Engineer: The target is a DUF4926 domain-containing protein from Methylobacterium.

Target sequence: MVVVRAFTQIPSRPPEQYERVELLRAAETRRGKTVPGGSRGTVVEILGDHEAFMVEFQQPFAALVTVDASNLRHVRE

Starting binder: NELLRKLKRYKEAISQIKDERFAQRIFRSNLRDLKRRARRLRNRRLRRRLVRKIERIEREHSRKPFSKEEMLSRFEDLIRIAEQQ

Co-folded model of the target and the binder:
């Protein structure tokens, strides 16, 4: 059986501070610049009960963006 | 100064949240965290002043949830207190 991993998804836990995450959809900065979906960054603050996060990106440019939990996934090492 | 860094980060986060009702919920959670942190301060006068101000803000917000501008103003007040020595 070669498909156990494909049919068994491990539930994602919410990210913690300083963990790496990926944007699922583009997010805009306050200055109107766009951080595209797929961008990876580091959680610098957890807001609410893990309902939102401040995430620091270095690529494609330096940005600090507050994003909803639904717009992130935890990046596996 | 970790508390001052948190205050500035929480203010920035609220400024970036567009949905006011969501911001109000996040603000309440932020105040609880800040109060917990302020209670651990070694400087007695600063600790008392910050805890009292946070508790006042919590009561006012509970009676009538703050607008975004009011939330940001309250963070500015707390930052000013935390910057004093």
């Amino acid at each position: 059986m070669v498909v156990v991993r494909a049919f068994t998804q491990i539930p994602s836990r919410p990210p913690e501070q300083y963990e790496r995450v990926e944007l699922l959809r583009a997010a805009e900065t306050r200055r109107g610049k766009t951080v595209p979906g797929g961008s990876r960054g580091t959680v610098v603050e957890i807001l609410g009960d893990h309902e939102a996060f401040m995430v620091e990106f270095q690529q494609p440019f330096a940005a600090l963006v507050t994003v909803d939990a639904s717009n992130l996934r935890h990046v596996r090492e | 100064n970790e508390l001052l860094r948190k205050l500035k980060r929480y203010k920035e986060a609220i400024s970036q949240i567009k949905d006011e009702r969501f911001a109000q919920r996040i603000f309440r959670s932020n105040l609880r965290d800040l109060k917990r942190r302020a209670r651990r301060l070694r400087n007695r006068r600063l600790r008392r002043r910050l805890v009292r101000k946070i508790e006042r803000i919590e009561r006012e917000h509970s009676r009538k949830p703050f607008s975004k501008e009011e939330m940001l103003s309250r963070f500015e007040d707390l930052i000013r207190i935390a910057e004093q020595q």

Analyst: Nothing here is measured: both the structures and the effects on binding are computed.

Engineer: Take L3I+S29G in the binder. L3 in helix 1 has no lasting target contact, and S29 in helix 2 grazes target G48 and D49.

Analyst: It is predicted to bind better and becomes the reference. Neither position changes its contacts, but binder N30 now hydrogen-bonds to the target G48 backbone, R32 pairs with target D49, and I26 reaches target E51. Glycine may let helix 2 settle closer, though the mutations are not separated.

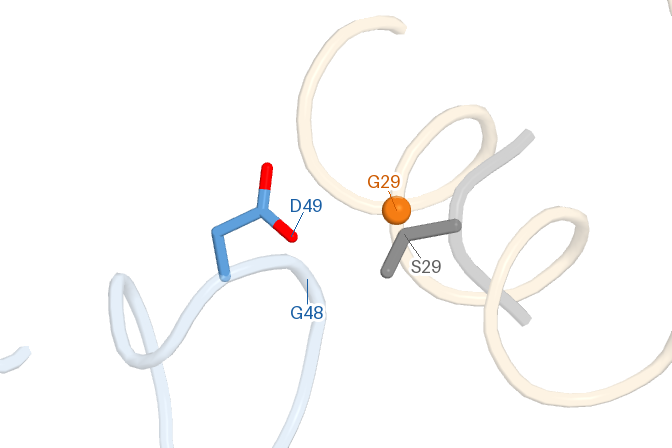
S29G beside target G48 and D49, with the old side chain gray, the new one orange and target residues blue. Only one of the repeated predictions is pictured each time, with dashes for its possible hydrogen bonds; the text counts only contacts that most of the models share.

Engineer: What about R5F+I26L? R5 forms a salt bridge with target E45, and I26 rests against target L47, G48, E51 and A52.

Analyst: Computed binding goes down sharply. F5 leaves the interface and L26 loses G48. The lost charge pair or leucine's different branching could be responsible.

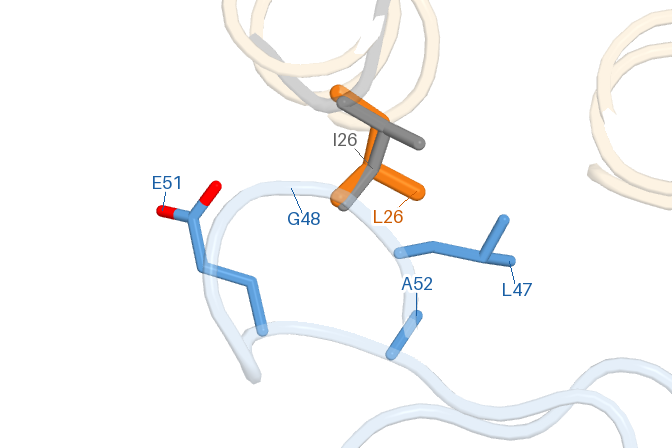
I26L with target L47, G48, E51 and A52.

Engineer: And R9V? R9 in helix 1 hydrogen-bonds to the target V44 backbone, lies against E45 and M54, and forms a salt bridge with E45.

Analyst: That is predicted to be highly damaging. Valine keeps only its contact with E45, and is probably too short to span this stretch of target strand.

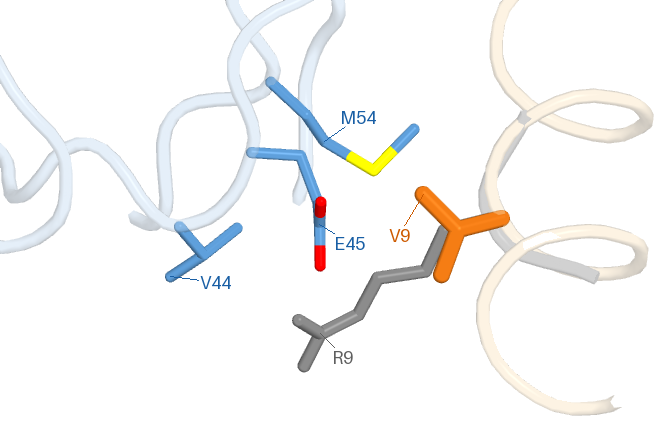
R9V with target V44, E45 and M54.

Engineer: I17H changes a binder loop residue that leans on target T66.

Analyst: It is predicted to bind worse. Histidine only brushes T66, and binder E12, A13 and Q16 each lose an interaction, despite gains by F22 and R25. The polar ring may fit less snugly and unsettle its neighbours.

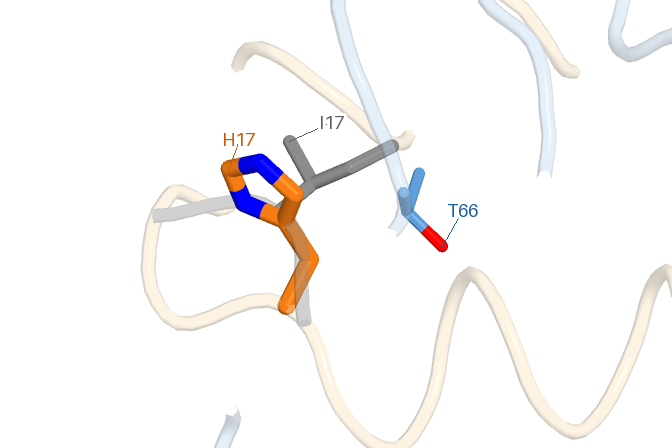
I17H beside target T66.

Engineer: How does R25D+N30Q fare? R25 forms a salt bridge with target E51, and N30 bonds to the target G48 backbone.

Analyst: It is predicted to impair binding severely, and no reliable complex emerges. Aspartate could repel E51, and glutamine may be too long for the backbone bond.

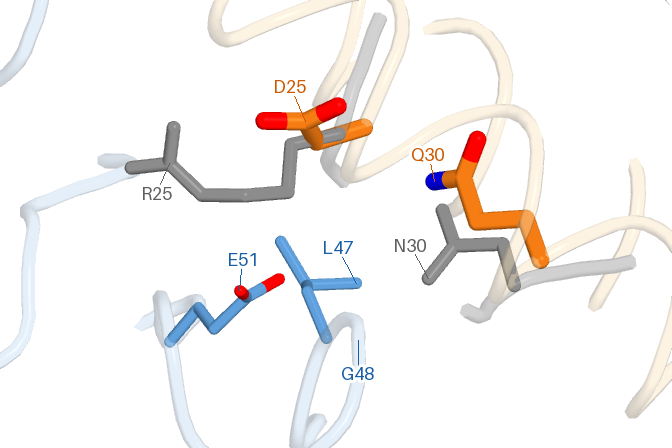
N30Q and R25D with target L47, G48 and E51.

Engineer: Then I26E, at the isoleucine covering target L47, G48, E51 and A52?

Analyst: This is predicted to be strongly deleterious, leaving the binder's placement uncertain. Burying a negative charge against L47, with E51 nearby, is likely costly.

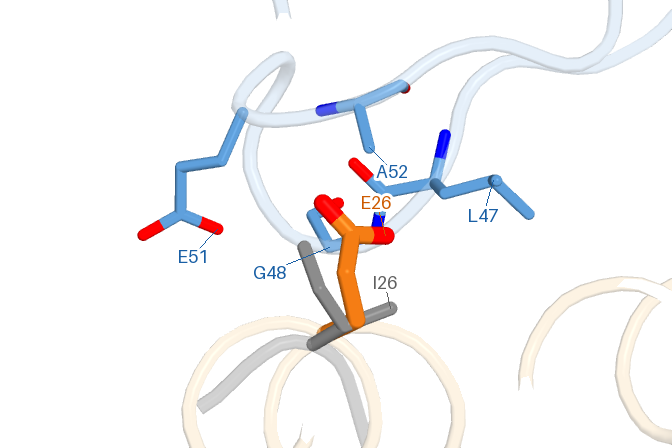
I26E laid onto the earlier pose, with target L47, G48, E51 and A52.

Engineer: Consider K6A+E12I. K6 pairs with target E45, while E12 pairs with target R30 and touches M54.

Analyst: Computed binding goes down. I12 keeps M54, but both salt bridges disappear, as does binder R5's to E45. Binder R37 picks up E45, which apparently cannot make up for them.

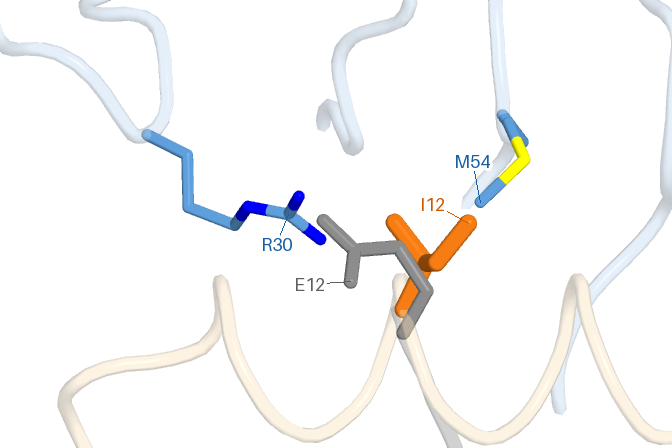
E12I with target R30 and M54.

Engineer: What of E12Y+F22R? E12 meets target R30 and M54, and F22 in helix 2 lies against target E51, A52 and D68.

Analyst: It is predicted to bind far worse. Y12 keeps M54 and bonds to the L64 backbone, and R22 pairs with D68. Those gains probably fail to repay the lost R30 salt bridge and the aromatic cover over E51 and A52.

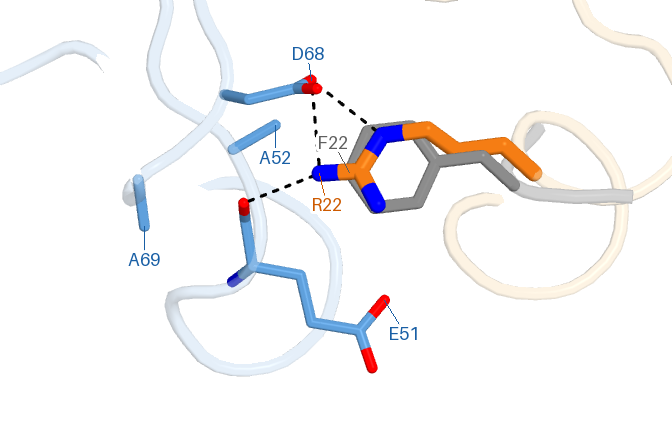
F22R with target E51, A52, D68 and A69.

Engineer: A13G removes a methyl group that touches target L47 and M54.

Analyst: It is predicted to be neutral, so the reference stays. The G13 backbone hydrogen-bonds to target T66 and binder Q16 reaches target V65, while R9 loses its salt bridge. The gains and losses seem to cancel.

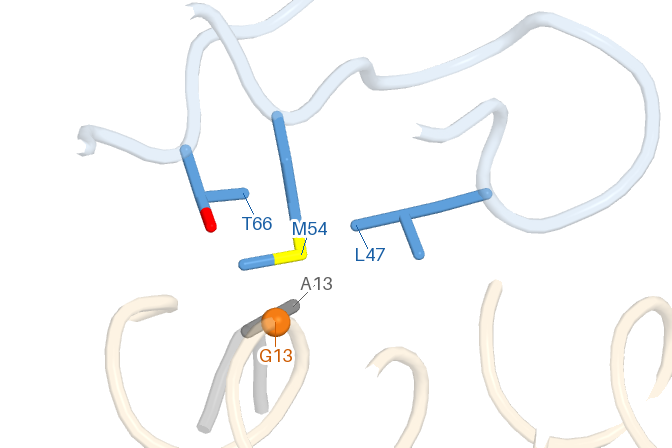
A13G with target L47, M54 and T66.

Engineer: And E12W+R25N+I26R? E12 and R25 pair with target R30 and E51, and I26 sits on the patch around target L47.

Analyst: That is predicted to be very damaging, with no dependable binding mode. Losing the charge pairs could explain it, as could forcing arginine onto a hydrophobic patch.

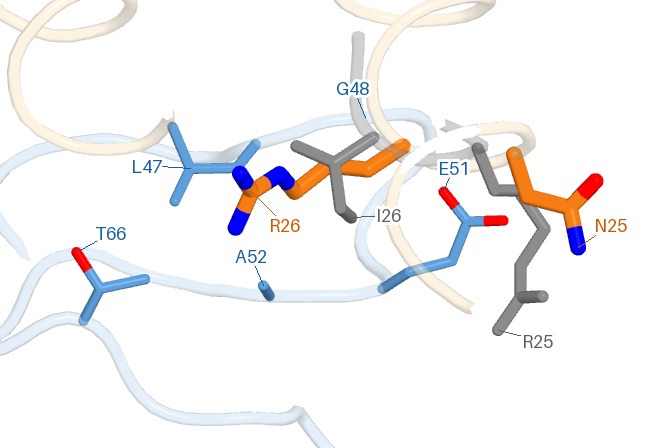
I26R and R25N laid onto the earlier pose, with target L47, G48, E51, A52 and T66.

Engineer: K6L+I26M replaces a partner of target E45 and that same isoleucine.

Analyst: Computed binding drops steeply, and the complex is uncertain. Leucine cannot form the salt bridge, and flexible methionine may not reproduce isoleucine's fit.

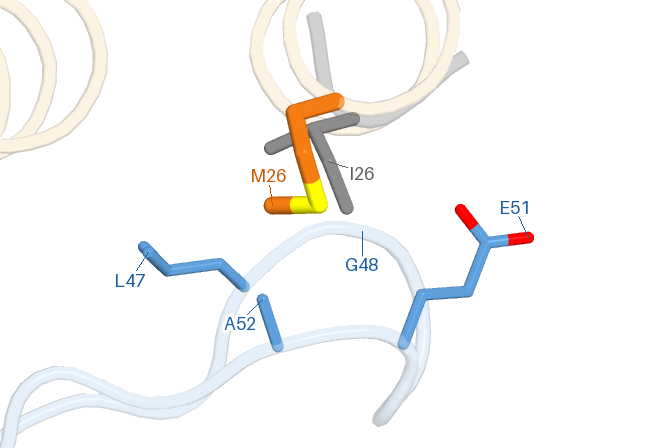
I26M with target L47, G48, E51 and A52.

Engineer: How about R9K+A13M+Q16M? R9 spans target V44, E45 and M54, and A13 touches L47 and M54. Q16 hydrogen-bonds to target T66 and to the backbone of L64 and T66.

Analyst: It is predicted to impair binding greatly, and no convincing arrangement appears. Methionine may crowd position 13 and cannot replace glutamine's hydrogen bonds at 16. Lysine's share is unknown.

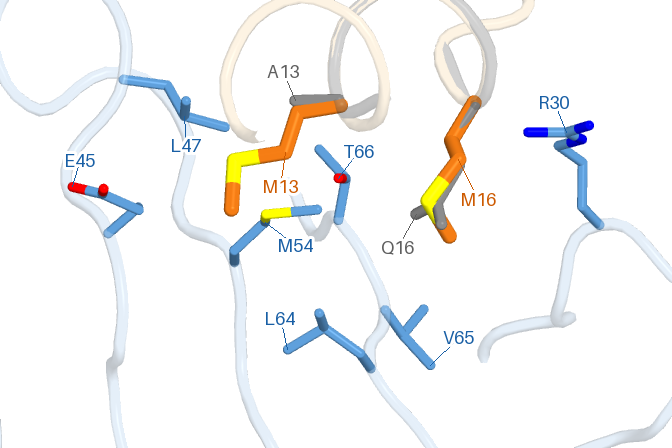
Q16M and A13M laid onto the earlier pose, with target R30, E45, L47, M54 and L64 to T66.

Engineer: Take Y10K+A13G+Q85N. Y10 rests on target L47, A13 on L47 and M54, and terminal Q85 is off the interface.

Analyst: It is predicted to be beneficial, and all three mutations enter the reference. K10 keeps L47, pairs with target E45 and bonds to the I46 backbone. G13 again bonds to T66 and N85 stays away, while binder R5, R9 and R25 lose salt bridges. Since A13G alone is neutral, K10 is the likeliest contributor, though it is not isolated.

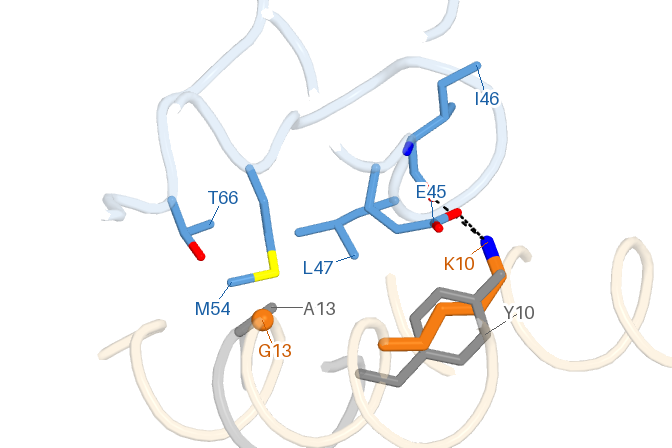
Y10K and A13G with target E45, I46, L47, M54 and T66.

Engineer: What about R9Y? R9 now bonds to the target V44 backbone and lies against E45.

Analyst: It is predicted to improve binding and becomes the reference. The ring covers target V44, E45 and L64, offering reach that valine lacks. With K10 pairing with E45, a charge here may be dispensable.

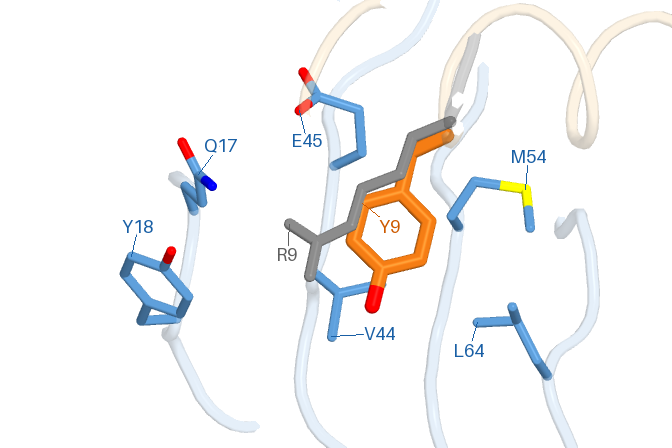
R9Y with target Q17, Y18, V44, E45, M54 and L64.

Engineer: E12K+F22E changes the partner of target R30 and the ring over target E51 and A52.

Analyst: This is predicted to be deleterious. K12 touches target M54 and L64 but cannot pair with R30, and E22 sits near negative D68. Both probably carry the wrong charge for their surroundings.

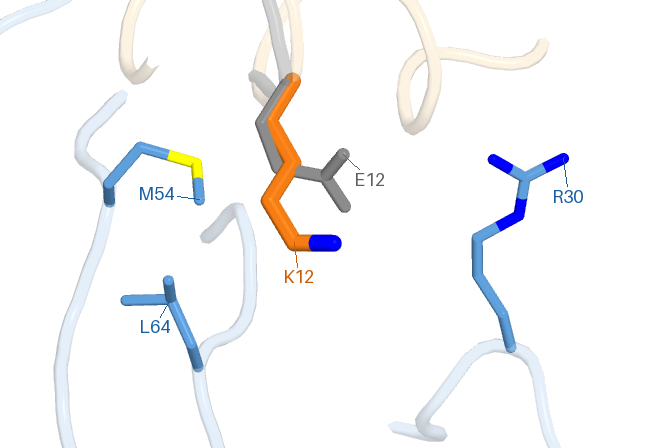
E12K with target R30, M54 and L64.

Engineer: And E2A+R39K+E58Q? E2 skims target Q17, and the other two make no lasting target contact.

Analyst: It is predicted to be tolerated, with no gain, so the reference stays. None of the new residues engages the target, which likely explains it.

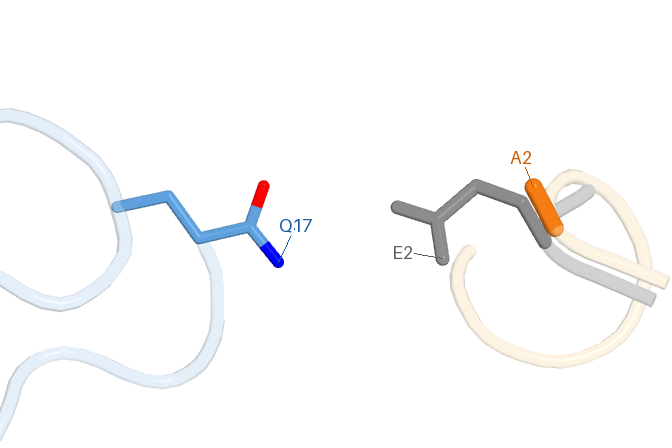
E2A near target Q17.

Engineer: What does I26Q do? I26 currently contacts target L47, G48 and E51.

Analyst: Computed binding goes down a long way. Q26 keeps L47 and bonds to the G48 backbone, but the binder shifts, and K10 loses its hold on L47 and its bond to I46. Isoleucine's shape and hydrophobicity seem to keep the helices in position.

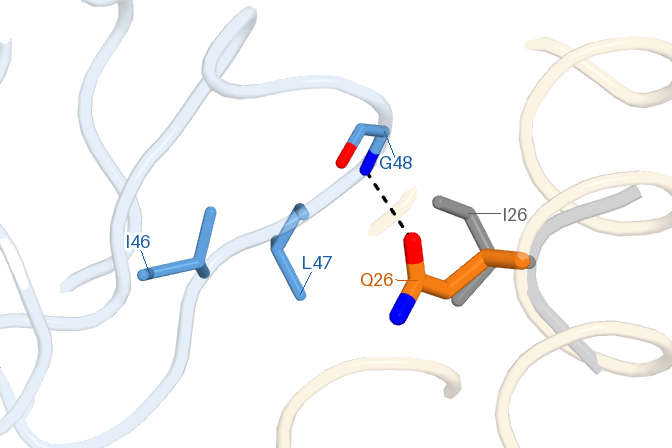
I26Q with target I46, L47 and G48, the old binder laid onto the new pose.

Engineer: Consider E2S+Y9L+E12Q. E2 skims target Q17, Y9 covers target V44, E45 and L64, and E12 pairs with target R30.

Analyst: It is predicted to bind worse. S2 is off the interface, L9 touches E45 and M54 but misses V44 and L64, and Q12 keeps only M54. The shorter reach and lost charge are both plausible causes.

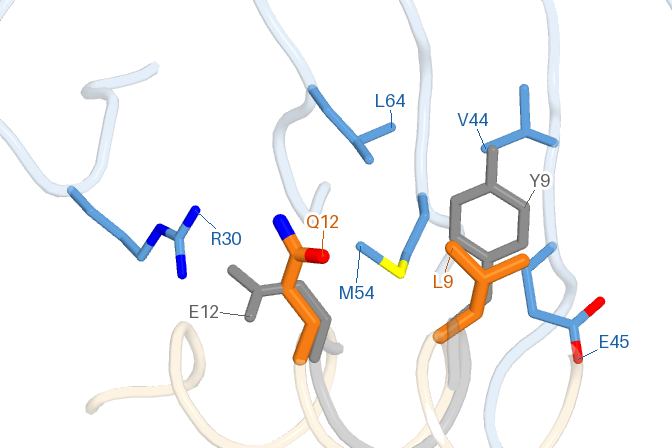
Y9L and E12Q with target R30, V44, E45, M54 and L64.

Engineer: And E2M+G13D+R25A? The G13 backbone bonds to target T66, while E2 and R25 only brush target Q17 and E51.

Analyst: That is predicted to be severely damaging, with no trustworthy complex. I suspect aspartate, which brings bulk and charge into a tight spot by target L47 and M54, but it is not isolated.

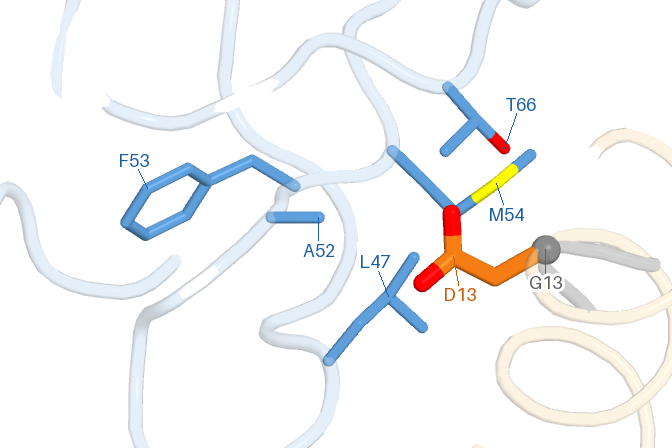
G13D laid onto the earlier pose, with target L47, A52, F53, M54 and T66.

Engineer: Which design comes out best?

Analyst: The one carrying L3I+R9Y+Y10K+A13G+S29G+Q85N. It is predicted to bind far better than the start, with a confidently modelled interface.

Final binder: NEILRKLKYKKEGISQIKDERFAQRIFRGNLRDLKRRARRLRNRRLRRRLVRKIERIEREHSRKPFSKEEMLSRFEDLIRIAEQN

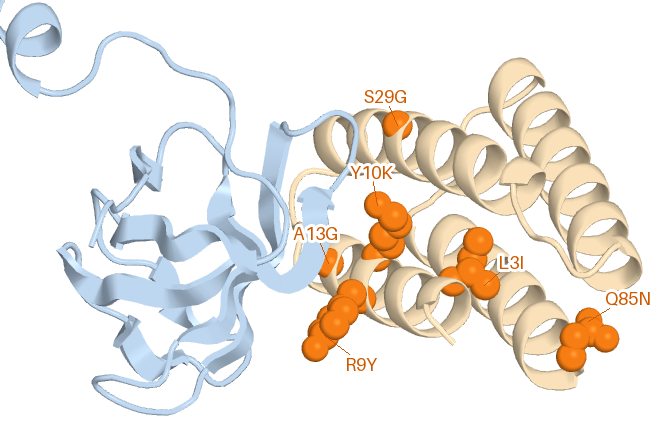
The final complex, target pale blue and binder pale orange, with side chains that differ from the start as orange spheres.

Engineer: So what does this target want from a binder?

Analyst: The predictions favor positive residues at binder 5, 6 and 10 around target E45, tyrosine at 9 across V44 and L64, and glutamate at 12 facing R30. Position 13 should be glycine or alanine, with Q16 bonding to the target strand at L64 and T66, and I17 resting on T66. In helix 2 they favor F22 over target E51 and A52, isoleucine at 26 on L47, and N30 and R32 toward G48 and D49.

They argue against replacing I26, shortening position 9, putting bulk or charge at 13, removing the charge at 12, and placing acids near target E51 or D68. The evidence is firmest at 9, 17 and 26, where single mutations change the outcome. Elsewhere it rests mostly on combined mutations and modelled contacts.